# Substitutions in an antibody Fv directed at ribosome maturation factor RimM

Target, RimM from Desulfobacterales (residues written without a prefix): MLQGDYLLIGKIVGVHGLKGVLKIVSFAESLSFFIPDSELILKHAGHEQQTCIVKWSKPHKQQNVLLCLYGIDNCTQAESLIDYELFVEASCLPELEQGTYYWKDLIGLWVFTEDETFLGELVSIMPTGSNDVYVIKDRDKEILIPALESVVLNINLEDQIMQVRLPEGLL

Starting Fv (heavy chain H: and light chain L:, each numbered sequentially): VH: EVHLLESGGNLVQPGGSLRLSCAASGFTFMAKEMSWVRQAPGKGLEWVSGVNPPGRKTDYADAVKGRFTITRDNSKNTLYLQMNSLRAEDTAIYYCAKTSLVRGKRLFLSWGQGTLVTVSS VL: DIQMTQSPSSLSASVGDRVTITCQASQDISSGLAWYQQKPGKAPELRIYDATKLLTGVPSRFSGSGSGTDFTFTISSLQPEDIATYYCQQALKPPLTFGPGTKVDIK

Co-folded model of the target and the binder:
């Protein structure tokens, strides 16, 4: 839910283990907000807003996510954050601009799912009458990814990576 | 848990060579930029080199260009630093660091324990 | 390359004192500055990034300010556990560079 310049993406509901791992109910349909090095905003009524950086995350039962943050290393620190809500700045939301990238800059990108599973390298682009198709190859395996905003989540040319959400039935 | 462990530091004579290794775990190594940062005894921090996830784009501090080569083996989750033509001023603790890209800026949030390189006659 | 300088190189202060460290970049780095704390025998720890953003878990007595070429790191009330060396880092672009460090001691 967007609140001014912020998008609400989850709530801290508990602690998992003794090493500062947080239990989150995710309000987002995508795990891309919780990947390592994502910047998140912690808010709770009566407290100053805090900025945090994700160390790691992983799915935990249905809509729950286990979340580890830099600077939160023990149970006491983690418990102090229970009931905080998690936001992302709207300006930091991924944006894919059609026609912003030359095909030569896309060839060679390493392609990952939103949970960081490696799919292969973008080796060619097949133009179609509607949307381009990215050909992703890992040795003898080949995956065809449509160049849709709902599928291509992020492109980082400096790191030479692309993040995607696999359409149902593609594999 | 992010974990970085350097090895390969040793005593070596000027003009010699060493190869440092950094074993990584607890994160998707192949998806992250990696760096070497060094610190001479009693001195400040000095960034040495960085490499992008595929291993194709590298950057070096001027003091080590042409002598040091950063590489990575993503199948082994290992970062390397090949150091040639070593000089006394290369004496330092060498840290492996995961380079975090936050708001387009490079930060060092996870560091190894370091490995000591001593270059002396 | 972007050169970073820091002042002072060292300082001594009493518990409870306000401590101020400055950092200058040789060219405009906007808000691309980070501050690290390093205790003896330990790897550095990030305290402030993007010039002013306090990382969660860092005590609120730490703060950062500045933009462009001139930056300030402040400890509002120095505590014994703050004895360390503090480094600024330009985070904008490679070659990345650190300031020379400021050693902070208790009198």
């Amino acid at each position: 839910m967007l609140q001014g310049d912020y998008l609400l993406i989850g709530k801290i509901v508990g602690v998992h283990g003794l090493k500062g791992v947080l239990k989150i109910v995710s309000f987002a349909e995508s795990l891309s907000f919780f990947i390592p090095d994502s910047e998140l905003i912690l808010k709770h009524a009566g407290h100053e807003q805090q900025t945090c950086i994700v160390k790691w995350s992983k799915p935990h039962k249905q809509q729950n996510v286990l979340l580890c943050l830099y600077g939160i290393d023990n149970c006491t620190q983690a418990e102090s954050l229970i009931d905080y809500e998690l936001f992302v700045e709207a300006s930091c939301l991924p944006e894919l601009e059609q026609g912003t990238y030359y095909w030569k800059d896309l060839i060679g990108l390493w392609v990952f799912t939103e949970d960081e599973t490696f799919l292969g390298e973008l080796v060619s682009i097949m133009p179609t009458g509607s949307n381009d198709v990215y050909v992703i190859k890992d040795r003898d395996k080949e995956i065809l990814i449509p160049a849709l905003e709902s599928v291509v989540l992020n492109i980082n040319l400096e790191d030479q990576i692309m993040q995607v959400r696999l359409p149902e039935g593609l594999l | 848990e992010v974990h970085l462990l350097e090895s390969g530091g040793n005593l070596v004579q000027p003009g010699g060579s060493l190869r440092l290794s950094c074993a990584a775990s607890g994160f998707t190594f192949m998806a992250k930029e990696m760096s070497w940062v060094r610190q001479a005894p009693g001195k400040g921090l000095e960034w040495v080199s960085g490499v992008n996830p595929p291993g194709r784009k590298t950057d070096y501090a001027d003091a080590v260009k042409g002598r040091f080569t950063i590489t990575r083996d993503n199948s082994k989750n290992t970062l390397y630093l090949q150091m040639n033509s070593l000089r006394a001023e290369d004496t330092a603790i060498y840290y492996c660091a995961k380079t975090s890209l936050v708001r387009g800026k490079r930060l060092f949030l996870s560091w190894g324990q370091g490995t000591l390189v001593t270059v002396s006659s | 390359d972007i050169q970073m300088t820091q002042s002072p190189s060292s300082l001594s202060a009493s518990v409870g004192d306000r401590v101020t460290i400055t950092c200058q970049a040789s060219q405009d780095i906007s808000s691309g500055l980070a501050w690290y704390q390093q205790k003896p025998g330990k790897a550095p720890e990030l305290r402030i990034y993007d010039a002013t953003k306090l990382l969660t878990g860092v005590p609120s007595r730490f703060s950062g300010s500045g933009s462009g070429t001139d930056f300030t790191f402040t400890i509002s009330s120095l505590q014994p556990e703050d004895i360390a060396t503090y480094y600024c880092q330009q985070a904008l672009k490679p070659p990345l560079t650190f300031g020379p460090g400021t050693k902070v001691d208790i009198k």

All structures and binding effects described here were predicted by computation, not measured in a laboratory.

## CDR-H1 and its neighbouring loops

Trial 1 changed K to R at position H:32 and S to I at position H:100. The lysine had hydrogen-bonded to the P36 backbone and formed a salt bridge with D37, and the serine had hydrogen-bonded to D37. Predicted binding was enhanced, and this variant became the working design. H:R32 bridged both D37 and E116, while H:I100 lay against D37 and I53. Arginine's broad charged group and the added nonpolar surface could each have helped.

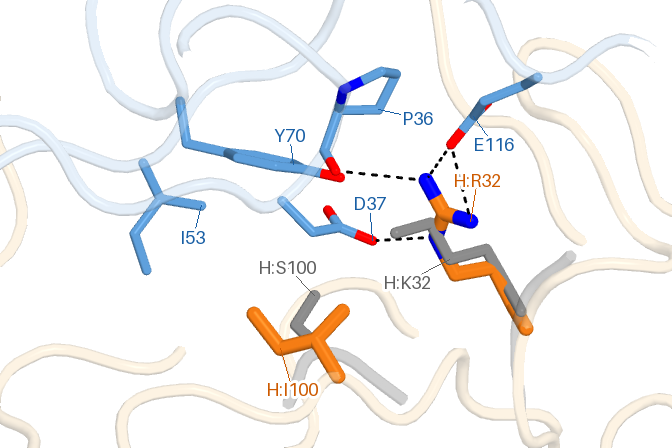
K to R at H:32 and S to I at H:100 near P36, D37, I53 and E116, with old side chains gray, new ones orange and target residues blue. Throughout, dashed lines are the polar contacts of just the one model drawn; the text follows the consensus of the predictions, so the two can differ.

Trial 2 changed A to V at position H:31, beside F112, and L to I at position L:55, beside I53. Computed binding went down sharply. Both new residues kept the same partners, so the contacts did not explain the loss.

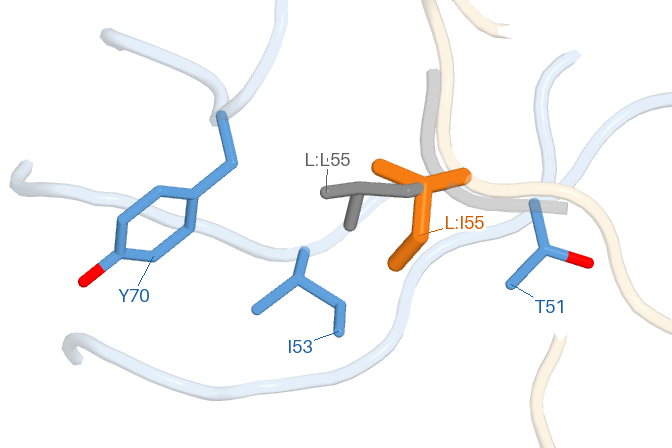
L to I at L:55, with T51, I53 and Y70.

Trial 3 changed M to W at position H:30 and R to T at position H:56. The methionine had rested on W110, F112 and F118, and the arginine had engaged E121, Q160 and the G108 backbone. The pair lowered predicted affinity. Neither replacement held a stable contact, and nearby bonds to E116 disappeared. Tryptophan may have been too bulky for the aromatic patch, and threonine too short and uncharged to pair with E121.

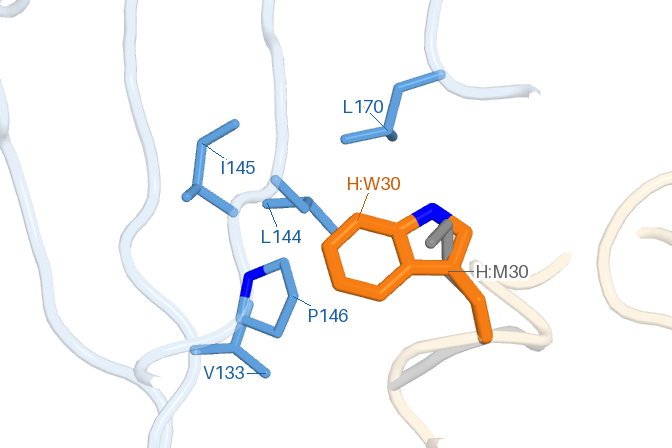
M to W at H:30, with the old binder laid onto the new pose, near V133, L144, I145, P146 and L170.

Trial 4 replaced the same methionine, M to I at position H:30, and changed L to R at position H:101, which had only grazed N156 and D159. The variant was expected to bind worse. H:I30 kept F112 and F118 but missed W110, perhaps for lack of reach. H:R101 made little contact despite the acids nearby, and salt bridges from H:K98, H:R103 and H:R106 were lost.

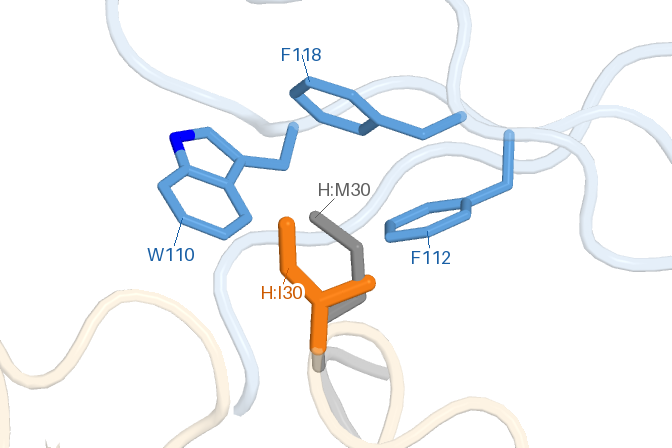
M to I at H:30, with W110, F112 and F118.

## CDR-H2 and the flanking contacts

Trial 5 changed N to D at position H:52, R to F at position H:56 and Y to F at position L:49. H:N52 had hydrogen-bonded to Q160 and the E158 backbone, H:R56 had paired with E121, and L:Y49 had hydrogen-bonded to E39 and T51. Predicted affinity declined steeply, and no reliable binding orientation emerged. Removing a cation and a hydroxyl while adding an acid probably suited this acidic surface poorly.

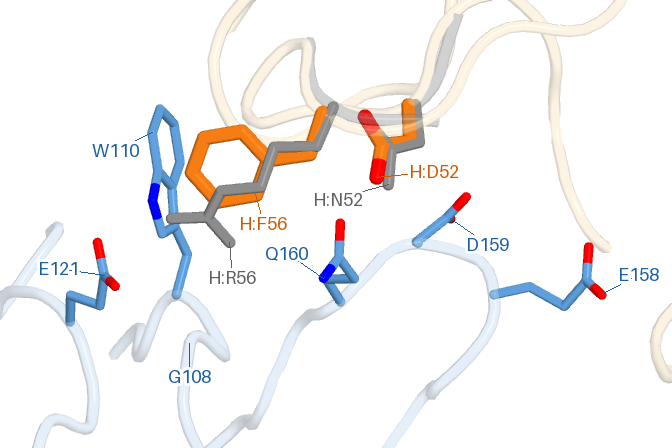
R to F at H:56 and N to D at H:52, laid onto the earlier pose, near G108, E121, E158, D159 and Q160.

Trial 6 combined M to I at position H:30, on the aromatic patch, with R to Y at position H:32, which had bridged D37 and E116. Modeling suggested that the binder lost much of its affinity, and its placement became uncertain. Since H:I30 had still allowed a defined complex in trial 4, the tyrosine, unable to form either salt bridge, was the likelier cause.

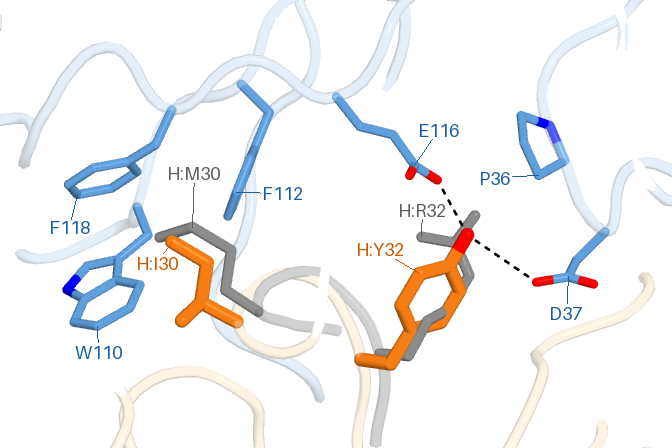
M to I at H:30 and R to Y at H:32, with D37, W110, F112, E116 and F118.

Trial 7 changed P to K at position H:53 and L to Y at position L:54. The proline had sat against D159 and I161, and the leucine had a backbone hydrogen bond to T51. A large impairment of predicted binding followed. L:Y54 preserved that bond, but H:K53 only brushed W110, F112 and I161, while H:T28 left E116 and H:M30 left F112. A compact, rigid proline may have seated this region better.

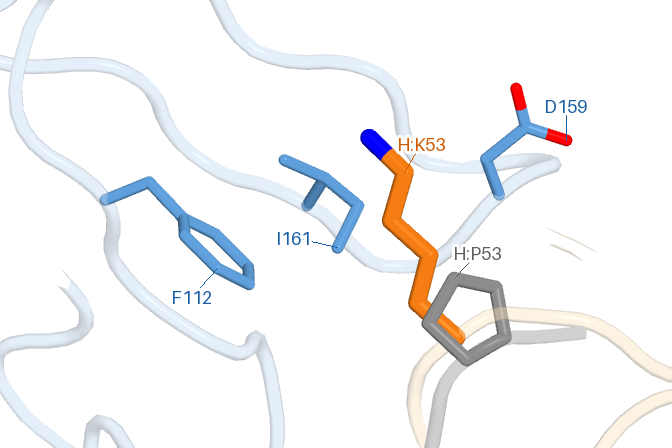
P to K at H:53, with F112, D159 and I161.

Trial 8 changed P to L at position H:54, Y to P at position L:49 and again L to Y at position L:54, the backbone partner of T51. H:P54 had touched W110 and Q160, and L:Y49 had touched E39, T51 and I53. Computed binding went down, and the binder shifted on the target. L:Y54 reached E48 and Q50, but the other two replacements had no lasting partners, and H:M30 lost W110 and F118. The new contacts apparently could not offset these losses.

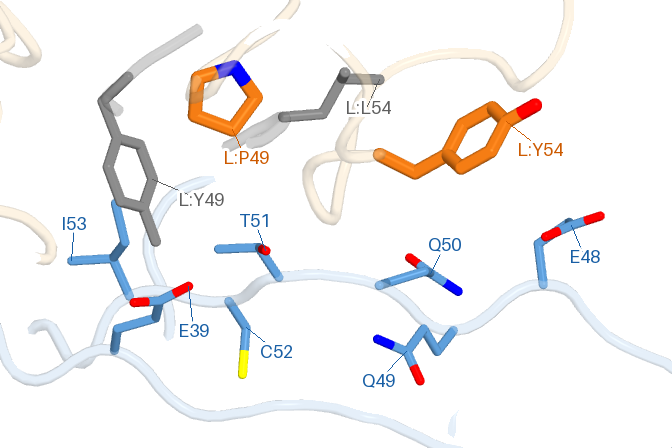
L to Y at L:54 and Y to P at L:49, with E39, E48, Q50, T51 and I53.

Trial 9 changed M to F at position H:30, on the aromatic patch, R to D at position H:103, which had bridged E39 and E89, and L to K at position H:109, which had leaned on Y70. Together these greatly lowered predicted affinity and left no dependable model of the complex. Repulsion between H:D103 and the two glutamates was one plausible contributor.

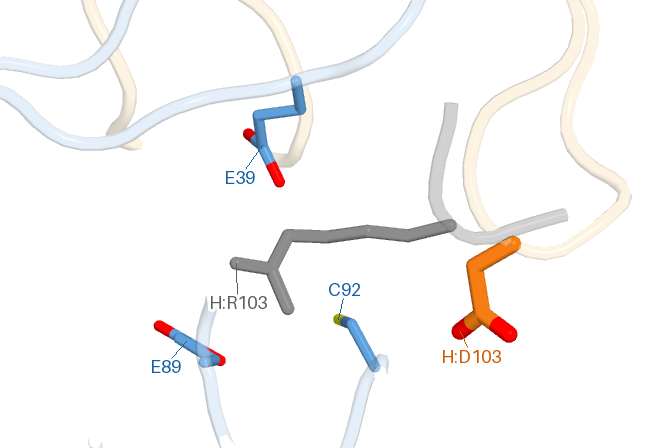
R to D at H:103, laid onto the earlier pose, with E39, E89 and C92.

Trial 10 changed R to K at position H:32, the partner of D37 and E116, and P to L at position H:53, next to D159 and I161. The variant was expected to bind far worse and could not be placed with confidence. Lysine had been tolerated in the starting design, so suspicion fell more on the loss of proline, as in trial 7.

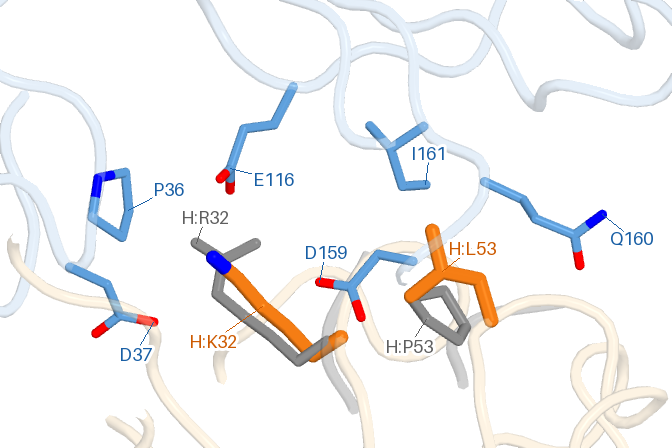
R to K at H:32 and P to L at H:53, laid onto the earlier pose, near D37, E116, D159 and I161.

## CDR-H3 and the light-chain edge

Trial 11 changed R to W at position H:32, between D37 and E116, L to V at position H:109, against Y70, and T to L at position L:56. The threonine had touched C52 and I72 and hydrogen-bonded to the T51 backbone. Predicted affinity declined. H:W32 contacted P36 and D37 and hydrogen-bonded to E116, H:V109 kept Y70, and L:L56 added L42, Q50 and L69. The extra packing seemingly failed to repay the loss of the T51 bond and of the salt bridges from H:R32 and H:K98.

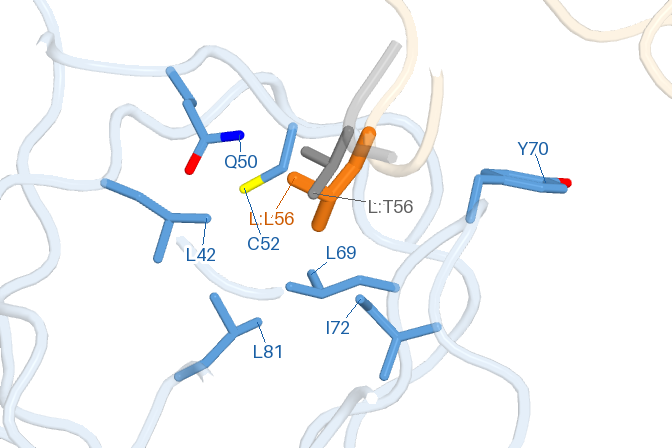
T to L at L:56, with L42, Q50, C52, L69 and I72.

Trial 12 changed T to A at position H:28, E to D at position H:33 and R to Y at position H:103. These residues had, respectively, hydrogen-bonded to E116, faced the like charge of D159, and bridged E39 and E89. Modeling suggested a large loss of affinity. H:A28 merely touched E116, H:D33 still faced D159, and H:Y103 rested on E39 and C92. Polar bonds had been given up without relieving the repulsion, which probably explained the drop.

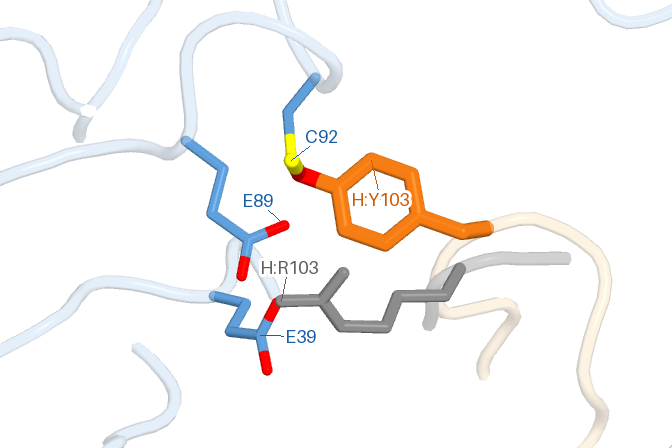
R to Y at H:103, with E39, E89 and C92.

Trial 13 changed R to Y at position H:32, L to P at position H:101 and V to F at position H:102. The arginine had held D37 and E116, the leucine had skimmed N156 and D159, and the valine had touched E39. Predicted binding was severely impaired, with no trustworthy orientation. This echoed trial 6, which shared H:Y32, although proline could also have distorted CDR-H3.

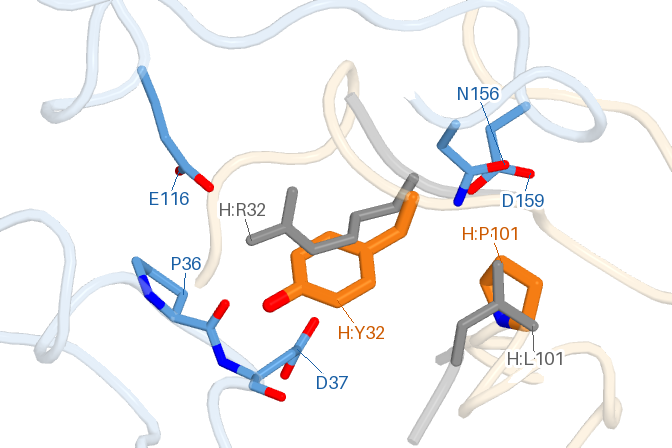
R to Y at H:32 and L to P at H:101, laid onto the earlier pose, near D37, E116, N156 and D159.

Trial 14 changed R to H at position H:56, the partner of G108, E121 and Q160, and Y to L at position L:49, the partner of E39, T51 and I53. Computed binding went down sharply. H:H56 found no stable partner, L:L49 kept only T51, and H:N52 and H:K57 lost hydrogen bonds. The shorter side chains probably weakened both edges of the interface.

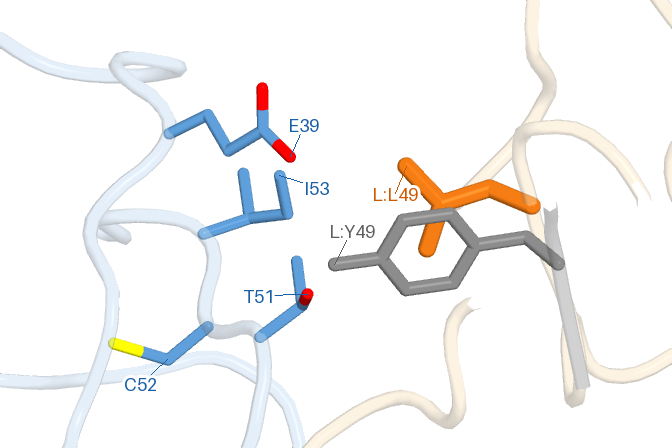
Y to L at L:49, with E39, T51, C52 and I53.

Trial 15 changed A to G at position H:31, beside F112, I to L at position H:100, on D37 and I53, and L to H at position H:101, loosely near N156 and D159. Predicted affinity was essentially unchanged, and the working design was retained. H:L100 kept both partners, while H:G31 and H:H101 made only marginal contact. Aliphatic bulk at H:100 seemed to matter more than its exact shape.

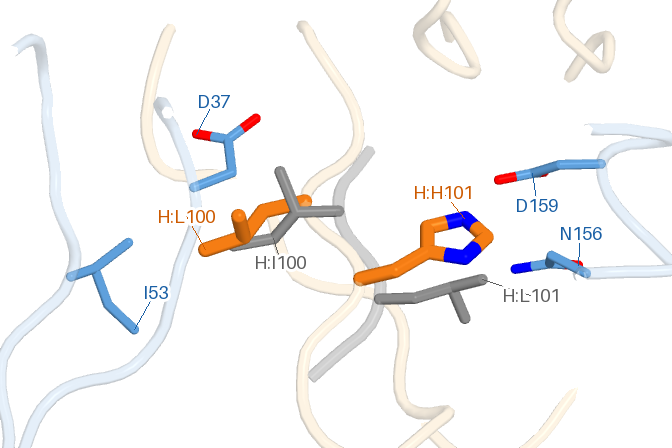
I to L at H:100 and L to H at H:101, with D37, I53, N156 and D159.

Trial 16 changed E to S at position H:33, L to Y at position H:101 and G to K at position H:104. The glutamate had faced D159, the leucine had hardly engaged the target, and the glycine had no regular partner. The variant was expected to bind better and became the working design. H:S33 hydrogen-bonded to D159, H:Y101 hydrogen-bonded to E158 and lay against D159, and H:K104 remained free. L:K53 also gained salt bridges to E39 and E89. Turning a repulsion into a hydrogen bond likely helped, though no substitution was tested alone.

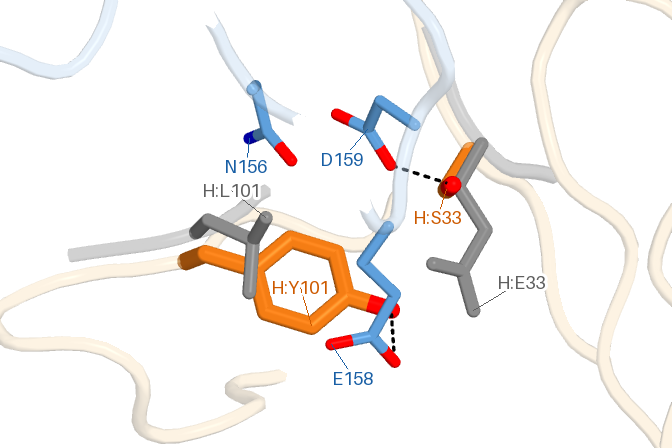
L to Y at H:101 and E to S at H:33, with N156, E158 and D159.

Trial 17 changed V to M at position H:102, then touching E39 and I53, and K to R at position L:53, which had bridged E39 and E89 and touched T51. Predicted affinity improved, and both substitutions were kept. H:M102 had the same partners, L:R53 retained both bridges, and H:L109 regained I53, while H:I100 lost I53 and H:Y101 lost D159. These exchanges offered no clear explanation for the gain.

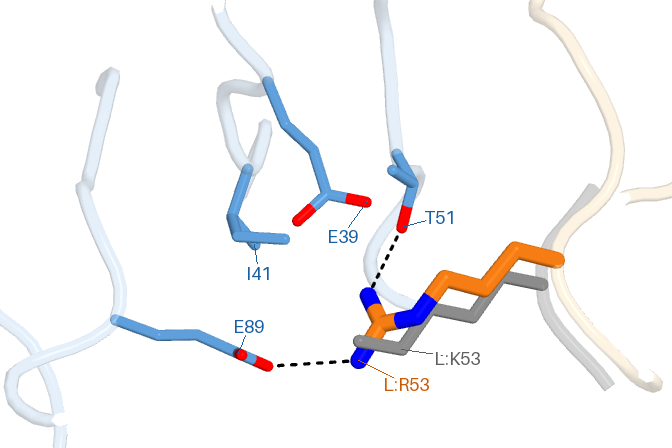
K to R at L:53, with E39, I41, T51 and E89.

## The interface as a whole

The best design combined the substitutions of trials 1, 16 and 17. It was predicted to bind far better than the starting Fv, with moderate confidence in the modelled interface.

Final Fv: VH: EVHLLESGGNLVQPGGSLRLSCAASGFTFMARSMSWVRQAPGKGLEWVSGVNPPGRKTDYADAVKGRFTITRDNSKNTLYLQMNSLRAEDTAIYYCAKTIYMRKKRLFLSWGQGTLVTVSS VL: DIQMTQSPSSLSASVGDRVTITCQASQDISSGLAWYQQKPGKAPELRIYDATRLLTGVPSRFSGSGSGTDFTFTISSLQPEDIATYYCQQALKPPLTFGPGTKVDIK

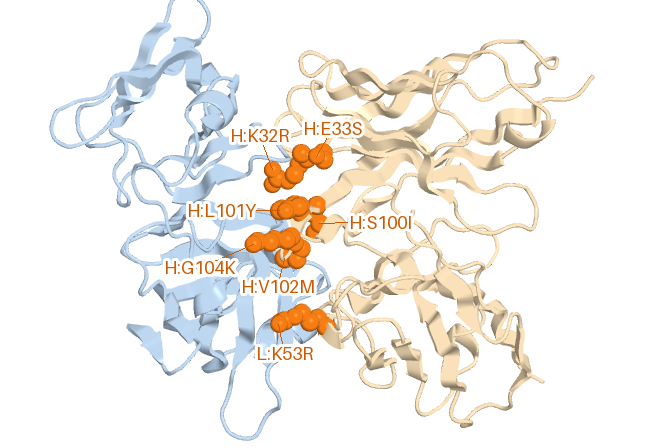
The final complex, with the target pale blue, the binder pale orange and side chains differing from the start as orange spheres.

The predictions favored long cationic side chains facing the target's acids: H:R32 and H:K98 at D37, with the former also reaching E116, H:R56 at E121, H:R106 at E158, and H:R103 and L:R53 at E39 and E89. Neutral hydrogen-bonding residues suited H:28, H:33, H:52, L:49 and L:56. Nonpolar contact came from flexible H:M30 on W110, F112 and F118, compact prolines at H:53 and H:54, and aliphatic or methionine side chains at H:100, H:102, H:109 and L:55 around D37, I53 and Y70. H:Y101 was also retained, although it finally touched only N156.

Because substitutions were always made in groups, these preferences remained inferences. The predictions argued against placing acids near D159, E39 or E89, trading salt-bridging arginines for aromatic or short residues, and replacing H:M30, L:Y49 or the CDR-H2 prolines.